Substitutions in a minibinder against a tail fiber protein

The target is a tail fiber protein, or possibly one domain of it: MTLPSSGSLSTQQINVELGNPQDARLDVNAAEMRILCGAATTGQVSIAGAYGRMPTGQYILTSAQLQAAPNAQYGYRVFATGSKINNIVFKGYNLTIVAWNDYDKVLGIGVDQTNAPTNLVTNFWSSVTGYLGAPTQYTSDLGGNTVYGWTWNGTNPFPVSSVQMVQIV

The starting binder has this sequence: LTEEKKLMRFVFANMTFEELIKMLRKGAILTVNGKKFYLEPYSEEEVEKVIEEYEKMGKSMQEIASEVVESGKIKEINVN

Predicted starting complex, target first:
Amino acid sequence: MTLPSSGSLSTQQINVELGNPQDARLDVNAAEMRILCGAATTGQVSIAGAYGRMPTGQYILTSAQLQAAPNAQYGYRVFATGSKINNIVFKGYNLTIVAWNDYDKVLGIGVDQTNAPTNLVTNFWSSVTGYLGAPTQYTSDLGGNTVYGWTWNGTNPFPVSSVQMVQIV
Amino acid sequence: LTEEKKLMRFVFANMTFEELIKMLRKGAILTVNGKKFYLEPYSEEEVEKVIEEYEKMGKSMQEIASEVVESGKIKEINVN
Repeated sequence: MTLPSSGSLSTQQINVELGNPQDARLDVNAAEMRILCGAATTGQVSIAGAYGRMPTGQYILTSAQLQAAPNAQYGYRVFATGSKINNIVFKGYNLTIVAWNDYDKVLGIGVDQTNAPTNLVTNFWSSVTGYLGAPTQYTSDLGGNTVYGWTWNGTNPFPVSSVQMVQIV
Repeated sequence: LTEEKKLMRFVFANMTFEELIKMLRKGAILTVNGKKFYLEPYSEEEVEKVIEEYEKMGKSMQEIASEVVESGKIKEINVN
């Protein structure tokens, strides 16, 4: 869902776009608001920056530690406390996993349906990884999910408590 | 650990404990990178041990996932 490009813009509409209850208290200086509005991490936030946000394929990811060291995992997992993705809808499927295993160097994206198409996910981007291209790994039925994976040999893209924009296409 | 088993471990560690136990009881056919694998079902004694380790001994989902992929119960299904 995308905010309107002009006209009225309500706190209810912004909350829905952020994946919050529609009547939640809105903190205009919060990290997710800054990403929504395209604002810097400090300084003034202009609500006018929220018009037309978020384009298809862009998501606001709030990362939690999903599993402790030594085989630490980070990111979003449905029902994992402290993790969030503002919009779970991806090409008609529901995202359940957007996560990184720091031990095995695997980034994984899961949807809540078995046997989703092997080519459903075509790219991933974050500021840390850059564009990863098409997934190199796929599993079609694991716990009611289809999971698309990359091996990527870098630092954790999803630090605990981080809030960032990612692209999933 | 093979690329396929790394992805399996990733996914198992991201399951809920309840969903993992259901899978261990029933077994599973797993398709990873176009290859098929069979997870042999755990016996009830094996399942009870996993439950005890998780609930009473505080073993993490990552530790359990590692043990599952290293258990010898996951075998590639060869298609001729």

All structures here are generated by modelling, and their effects on binding are predicted rather than measured.

Design 1. The substitution is leucine 30 to phenylalanine, in the binder's first strand, where the leucine only grazes target Leu142. The design ranks far better than the start and becomes the incumbent. The ring lies against both Asp141 and Leu142 in a target loop. Elsewhere, binder Phe10 reaches target Gln73, binder Val32 meets target Thr139, and the backbone of binder Ala13 hydrogen-bonds to target Gln67. A broad, flat side chain probably covers this loop more fully and may help seat the whole binder.

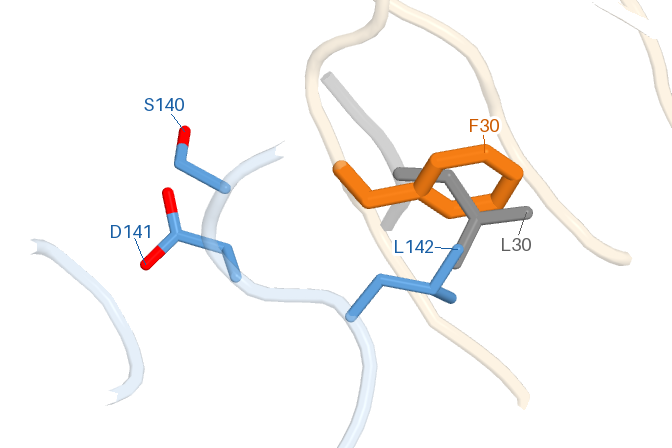
Leucine 30 to phenylalanine beside target Ser140, Asp141 and Leu142, with the old side chain gray, the new one orange and target residues blue. These views use one predicted model apiece and draw its polar contacts as dashes; a bond that most other predictions lack is treated as absent in the text.

Design 2. Glutamine 62, which rests against target Gln67 and Asn71 from the binder's fourth helix, is changed to phenylalanine. The result scores level with the incumbent and is not kept. The ring leaves those partners for target Tyr103, apparently exchanging one set of contacts for another of similar worth.

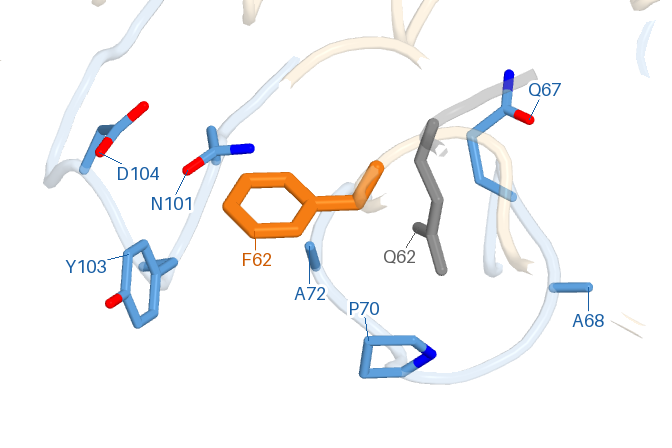
Glutamine 62 to phenylalanine, with target residues including Gln67, Asn101 and Tyr103.

Design 3. Two substitutions come together, leucine 7 to methionine and isoleucine 29 to threonine. Leu7, in the first helix, lies on the target strand bearing Gln137, Tyr138 and Thr139, while Ile29 skims target Asp141. The pair is predicted to strengthen binding, and both are carried forward. Met7 gives up Tyr138 but extends to Val147 and Gly149 on another target strand, and Thr29 stays marginal. Binder Glu3 and Asn33 gain hydrogen bonds to target Gln137, and binder Val11 meets target Thr139. Methionine's flexible reach is a plausible cause, although neither substitution is tested alone.

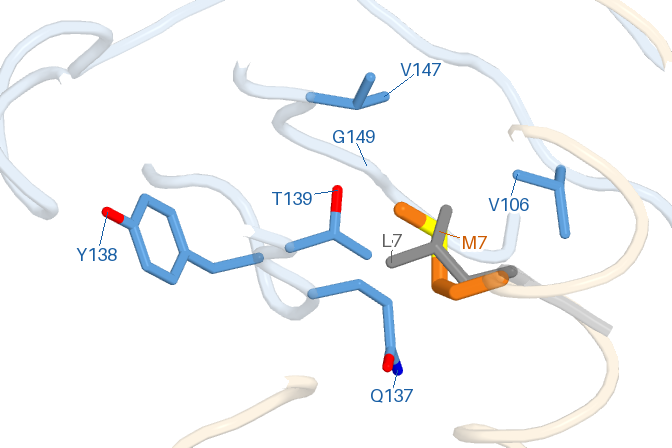
Leucine 7 to methionine, with target residues including Gln137, Thr139, Val147 and Gly149.

Design 4. Asparagine 14 to histidine alters a first-helix residue that hydrogen-bonds to target Gln73 and touches target Arg77 and Ile97. The ranking hardly moves, so the incumbent stays. Histidine keeps all these partners and adds a hydrogen bond from its backbone to Arg77. Since it too can donate and accept hydrogen bonds, it seems to do much the same job.

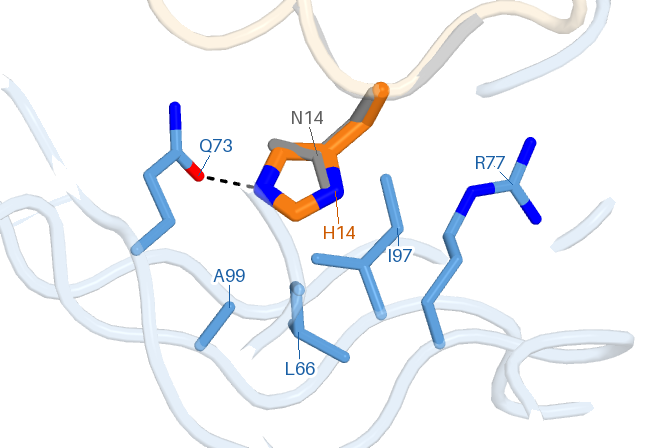
Asparagine 14 to histidine, with target residues including Gln73, Arg77 and Ile97.

Design 5. Lysine 6, a first-helix residue lying against target Asp104, is changed to tyrosine. This design comes out far behind in the prediction and is dropped. The tyrosine finds no lasting partner, binder Glu3 loses its hydrogen bond to target Thr151, and binder Arg9 comes away from target Tyr103. Losses on both sides of the substitution suggest that the bulky ring disturbs how this end of the helix sits.

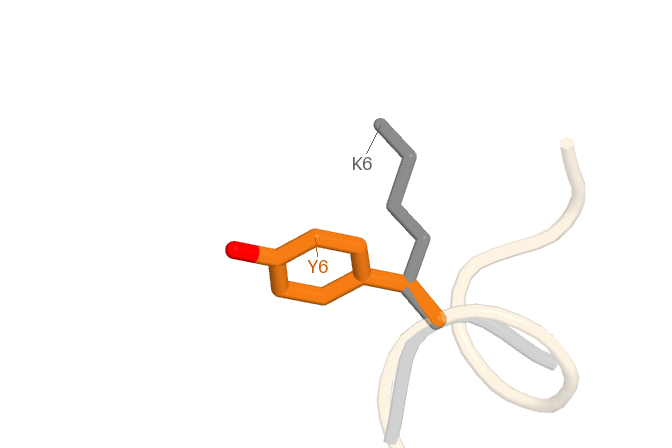
Lysine 6 to tyrosine, with the old binder superposed on the new pose and no target residue near enough to draw.

Design 6. This design combines valine 11 to alanine, phenylalanine 12 to leucine, glutamate 19 to lysine and phenylalanine 30 to isoleucine. On the target, Val11 touches Thr139, Leu142 and Val147, Phe12 touches Leu142, Glu19 brushes Gly144, and Phe30 covers Asp141 and Leu142. It scores far below the incumbent. Ala11, Leu12 and Ile30 each contact only Leu142, and Lys19 stays peripheral. Binder Met23 gains Leu142, but binder Glu3 and Ala13 lose their hydrogen bonds to the target. Thinner packing at positions 11 and 30 is a likely cause, though the effects cannot be separated.

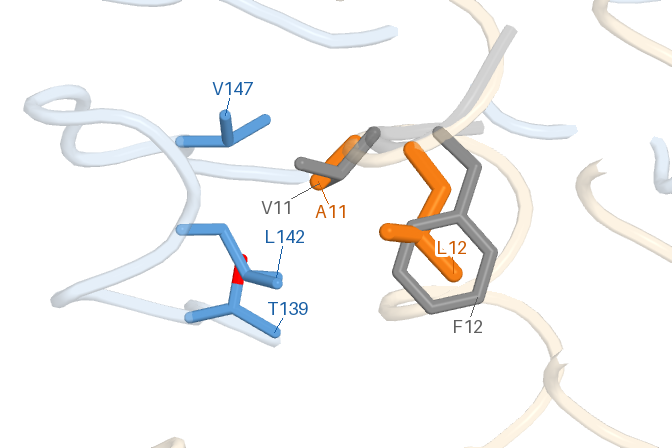
Valine 11 to alanine and phenylalanine 12 to leucine, with target Thr139, Leu142 and Val147.

Design 7. The substitutions are glutamate 3 to asparagine, phenylalanine 30 to glutamine, valine 32 to glutamine and asparagine 33 to isoleucine. Glu3 hydrogen-bonds to target Gln137 and Thr151, Phe30 covers target Asp141 and Leu142, and Val32 rests on target Thr139. Asn33, in a loop, bonds to target Gln137 and uses both side chain and backbone to hold the backbone of target Tyr138. Together the changes are predicted to weaken binding greatly. The glutamines form hydrogen bonds to Thr139 and the Asp141 backbone, but Asn3 and Ile33 merely touch the target, and binder Met7 loses Thr139. The new bonds probably cannot repay the lost ring and the dismantled network at position 33.

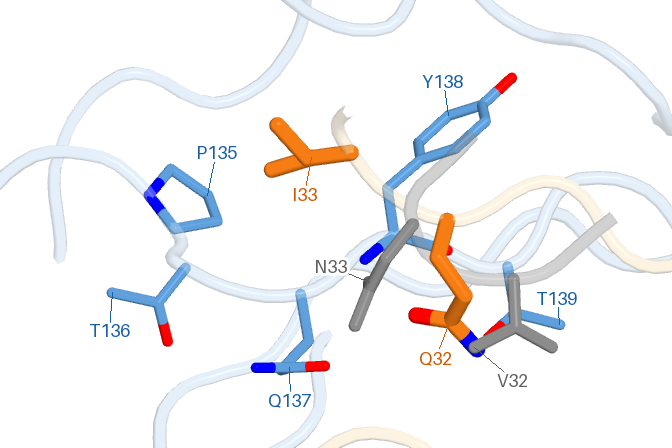
Asparagine 33 to isoleucine and valine 32 to glutamine, with the target stretch from Pro135 to Thr139.

Design 8. Glutamate 3 to aspartate shortens the binder side chain that hydrogen-bonds to target Gln137 and Thr151. The design ranks alongside the incumbent, which is retained. Aspartate keeps the charge but scarcely reaches either partner. These bonds therefore seem to add little, perhaps because water can replace them near the end of the helix.

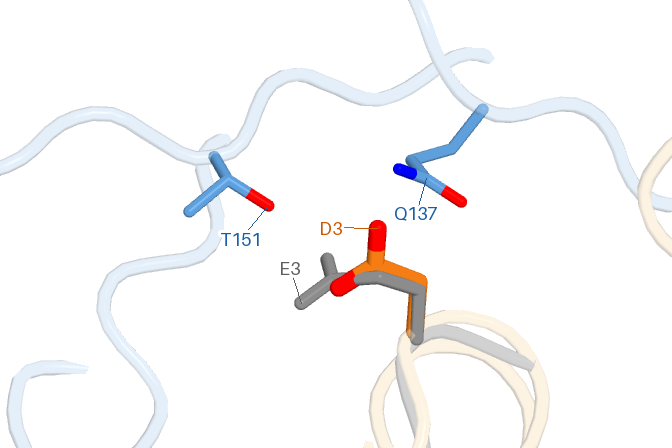
Glutamate 3 to aspartate, with target Gln137 and Thr151.

Design 9. Here the binder takes methionine 7 to glutamine, asparagine 14 to isoleucine, asparagine 33 to tyrosine and glutamine 62 to histidine. Met7 spans the target from Gln137 and Thr139 to Val147 and Gly149. The other old residues hydrogen-bond to the target: Asn14 to Gln73, Asn33 to Gln137 and Tyr138, and Gln62 to Gln73 and Asn101. The design ranks far worse. Modelling yields no reliable placement of the binder, so new contacts cannot be read. Making a packing residue polar while altering several hydrogen-bonding residues may remove too much support at once.

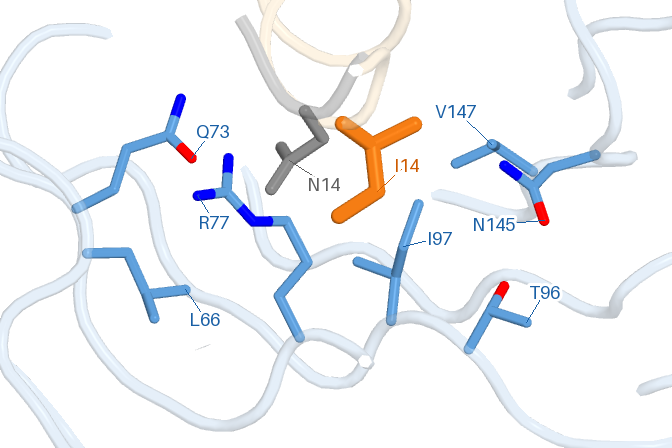
Asparagine 14 to isoleucine, with the variant superposed on the earlier pose near target Gln73, Arg77 and Ile97.

Design 10. Phenylalanine 30 to leucine restores the starting residue where the ring covers target Asp141 and Leu142. The reversal scores far below the incumbent, so phenylalanine stays. Leucine touches Leu142 but not Asp141. This mirrors design 1 and suggests that the site needs the ring's breadth as well as a hydrophobic surface.

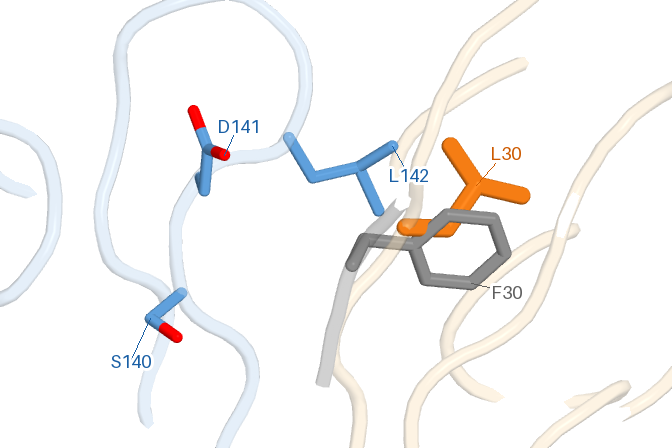
Phenylalanine 30 to leucine, with target Ser140, Asp141 and Leu142.

Design 11. The sole substitution is asparagine 33 to tryptophan, at the binder residue that hydrogen-bonds to target Gln137 and the Tyr138 backbone. A large weakening of binding is predicted, and the design is set aside. Tryptophan lies against target Thr136 and Gln137 and preserves the backbone-to-backbone bond with Tyr138, but the side-chain hydrogen bonds are gone. The small amide appears to satisfy polar groups along this strand in a way that added surface cannot.

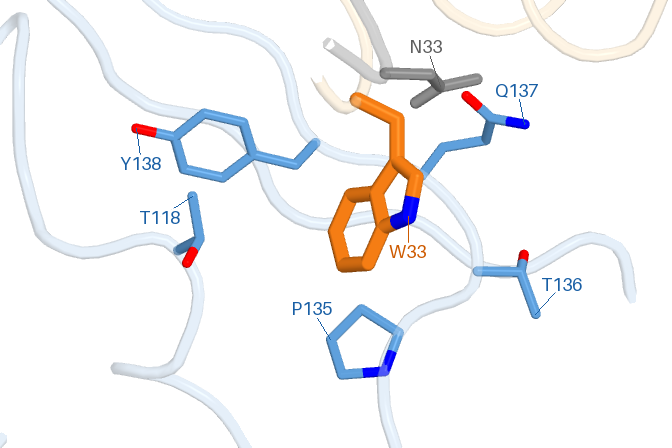
Asparagine 33 to tryptophan, with target residues including Thr136, Gln137 and Tyr138.

Design 12. Phenylalanine 10 to glycine is combined with glutamate 19 to histidine, methionine 23 to leucine and glutamine 62 to arginine. Phe10 sits on a target patch formed by Ile97, Ala99, Asn101, Val106, Gly108 and Val147. Glu19 and Met23 only skirt target Gly144 and Leu142, while Gln62 touches target Gln67 and Asn71 and bonds to Gln73 and Asn101. The combination comes out far behind in the prediction, and the model cannot settle on a binding pose. Phe10 is the chief suspect, since glycine would leave the largely nonpolar patch bare and loosen the helix, but its share is not isolated.

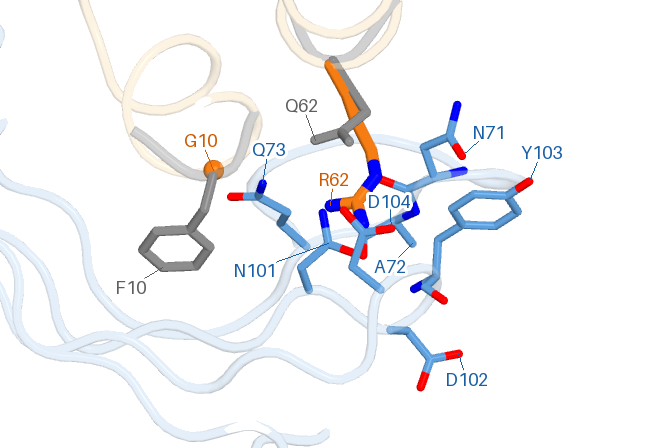
Phenylalanine 10 to glycine and glutamine 62 to arginine, superposed on the earlier pose near target residues including Gln73, Asn101 and Tyr103.

Design 13. The substitutions are asparagine 14 to tryptophan and asparagine 33 to phenylalanine. Asn14 contacts target Gln73, Arg77 and Ile97, and Asn33 bonds to target Gln137 and Tyr138. This design ranks far worse than the incumbent. Trp14 retains only Ile97, while Phe33 lies along Thr136 to Tyr138 with just its backbone hydrogen bond left. Binder Met7 and Met15 also lose target Gly149 and Leu142, respectively. Given design 11, the change at position 33 could account for the loss, so the cost of Trp14 remains uncertain.

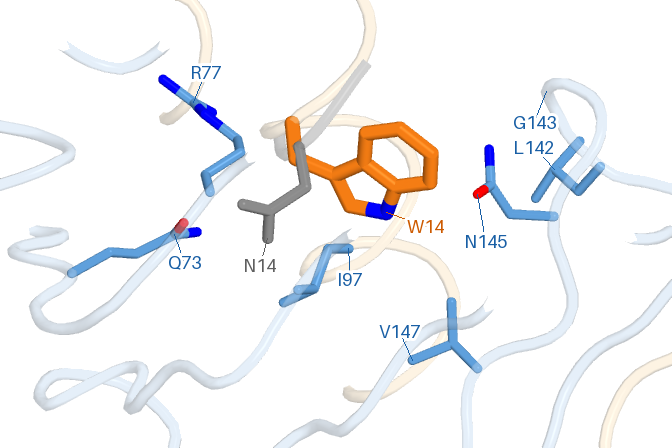
Asparagine 14 to tryptophan, with target residues including Gln73, Arg77 and Ile97.

Design 14. Phenylalanine 12 to leucine is now made alone, at a first-helix position touching target Leu142. It scores above the incumbent and takes its place. Leucine keeps that contact, binder Met23 also meets Leu142, and binder Met7 trades target Thr139 for Tyr148. The smaller side chain may let its neighbors settle around Leu142, though the contacts do not clearly explain the gain. The same substitution was present in design 6, where its companions presumably masked any benefit.

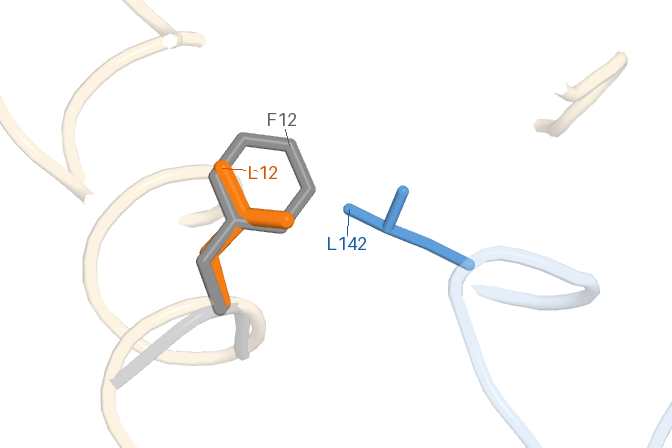
Phenylalanine 12 to leucine, beside target Leu142.

Design 15. Methionine 23, which touches target Leu142 from the binder's second helix, is changed to leucine. Predicted binding is essentially unchanged, and the incumbent stands. Leucine makes the same contact. Binder Glu19 swaps a hydrogen bond to the target Gly144 backbone for a salt bridge with target Arg77, and binder Met7 loses target Tyr148. Either nonpolar side chain seems adequate here.

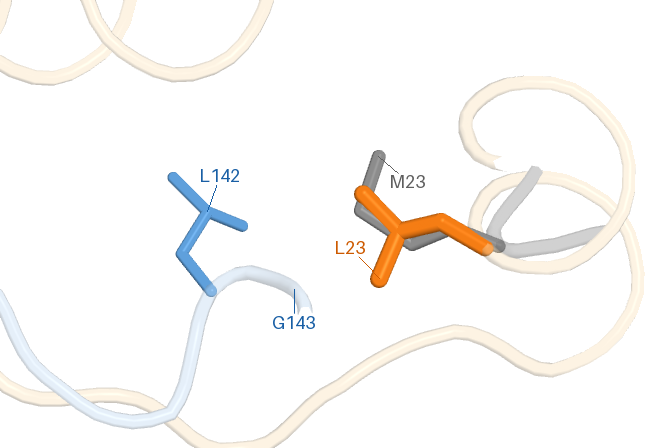
Methionine 23 to leucine, with target Leu142 and Gly143.

Design 16. This design carries leucine 1 to methionine, methionine 23 to leucine, serine 60 to threonine and glutamine 62 to phenylalanine. Leu1 and Ser60 have no persistent target partner, Met23 touches target Leu142, and Gln62 touches target Asn71 and bonds to Gln73 and Asn101. It comes out ahead in the prediction and becomes the incumbent. Met1 stays free and Leu23 is marginal, but Thr60 meets target Ala68 and Phe62 lies against target Asn71, Asn101 and Tyr103. Binder Phe10 and Met61 gain target Trp100 and Gln67, respectively, while binder Asn14, Met15 and Glu19 each give up an interaction. Fuller packing around positions 60 to 62 may explain the gain. Because Phe62 and Leu23 were each neutral alone in earlier backgrounds, no single substitution earns the credit.

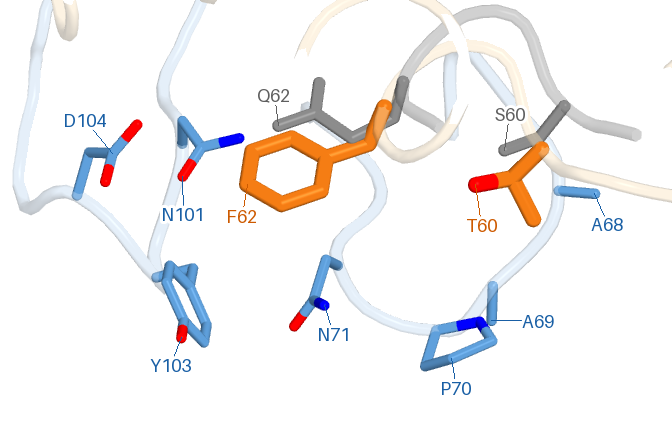
Glutamine 62 to phenylalanine and serine 60 to threonine, with target residues including Ala68, Asn71, Asn101 and Tyr103.

Design 17. Glutamate 3 to lysine and lysine 6 to valine alter binder residues that hydrogen-bond to target Thr151 and touch target Asp104, respectively. The pair scores about even with the incumbent and is not adopted. Lys3 only grazes target Gln137, Val6 maintains contact with Asp104, and binder Met15 and Leu23 gain contact with target Leu142. Unless the changes offset each other, neither original charge is essential, which suggests that the trouble with Tyr6 was its size or shape.

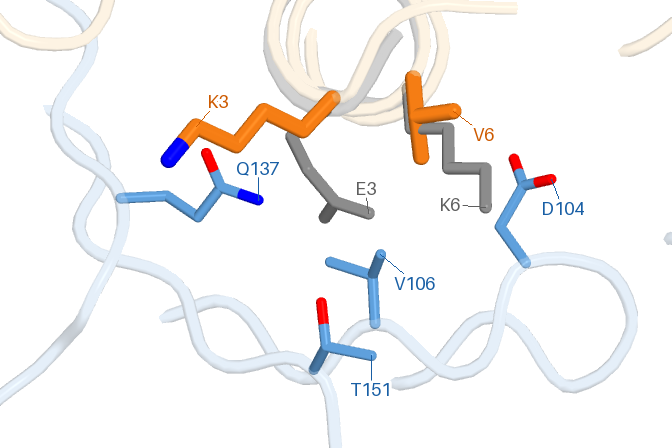
Lysine 6 to valine and glutamate 3 to lysine, with target Asp104, Val106, Gln137 and Thr151.

Design 18. The substitutions are phenylalanine 30 to isoleucine and asparagine 80 to aspartate. Phe30 covers target Asp141 and Leu142, whereas the terminal Asn80 has no regular contact. The design scores far below the incumbent. Ile30 reaches only Leu142, and Asp80 remains unengaged. Binder Thr31 gains a hydrogen bond to target Asp141 and binder Leu23 touches Leu142, but binder Phe10 loses target Gln73 and Trp100, and binder Met61 loses target Gln67. Removal of the ring is the likelier cause, in line with design 10.

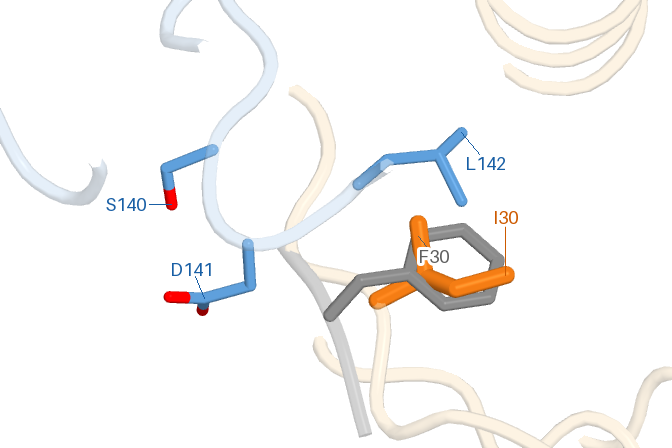
Phenylalanine 30 to isoleucine, with target Ser140, Asp141 and Leu142.

The best overall is design 16, which ranks far better than the start and has a confidently modelled interface. It carries Phe30 from design 1, Met7 and Thr29 from design 3, Leu12 from design 14, and its own Met1, Leu23, Thr60 and Phe62.

Its sequence is: MTEEKKMMRFVLANMTFEELIKLLRKGATFTVNGKKFYLEPYSEEEVEKVIEEYEKMGKTMFEIASEVVESGKIKEINVN

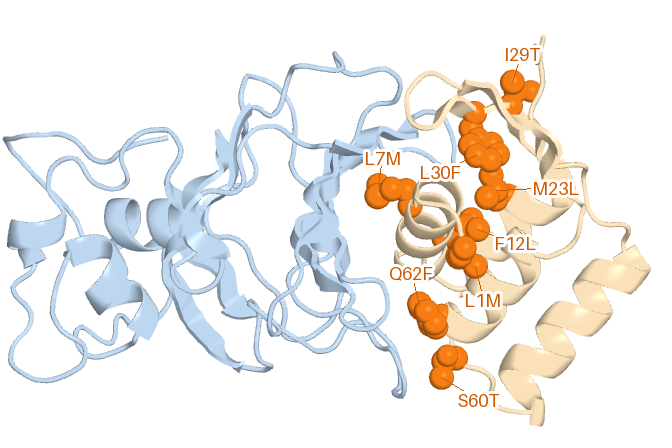
The final complex, with the target pale blue, the binder pale orange and side chains that differ from the start shown as orange spheres.

Against this target, the predictions favor a binder that lays a nonpolar helix face across the strands and holds the stretch from Gln137 to Leu142 alongside it. The clearest preferences are at binder positions 30 and 33. Position 30 favors phenylalanine over target Asp141 and Leu142, and every design replacing it ranks far worse. Position 33 favors asparagine, whose amide bonds to target Gln137 and the Tyr138 backbone, and bulky or nonpolar replacements are best avoided. Between them, binder Thr31 pairs its backbone with that of target Ser140.

On the first helix, the modelled interface rests on Phe10 over target Ile97, Ala99, Val106 and Val147, flanked by Met7 and Val11. The evidence against shrinking these or making them polar comes only from combined substitutions. Leucine is favored over phenylalanine at position 12, and either asparagine or histidine suits position 14. Binder Arg9 forms a salt bridge with target Asp104 throughout the comparison of start and finish, but is never varied. Thr60 and Phe62 are favored as part of a group, beside target Ala68, Asn71 and Tyr103. Binder positions 3 and 23 appear tolerant, while position 6 appears to accept lysine or valine but not tyrosine.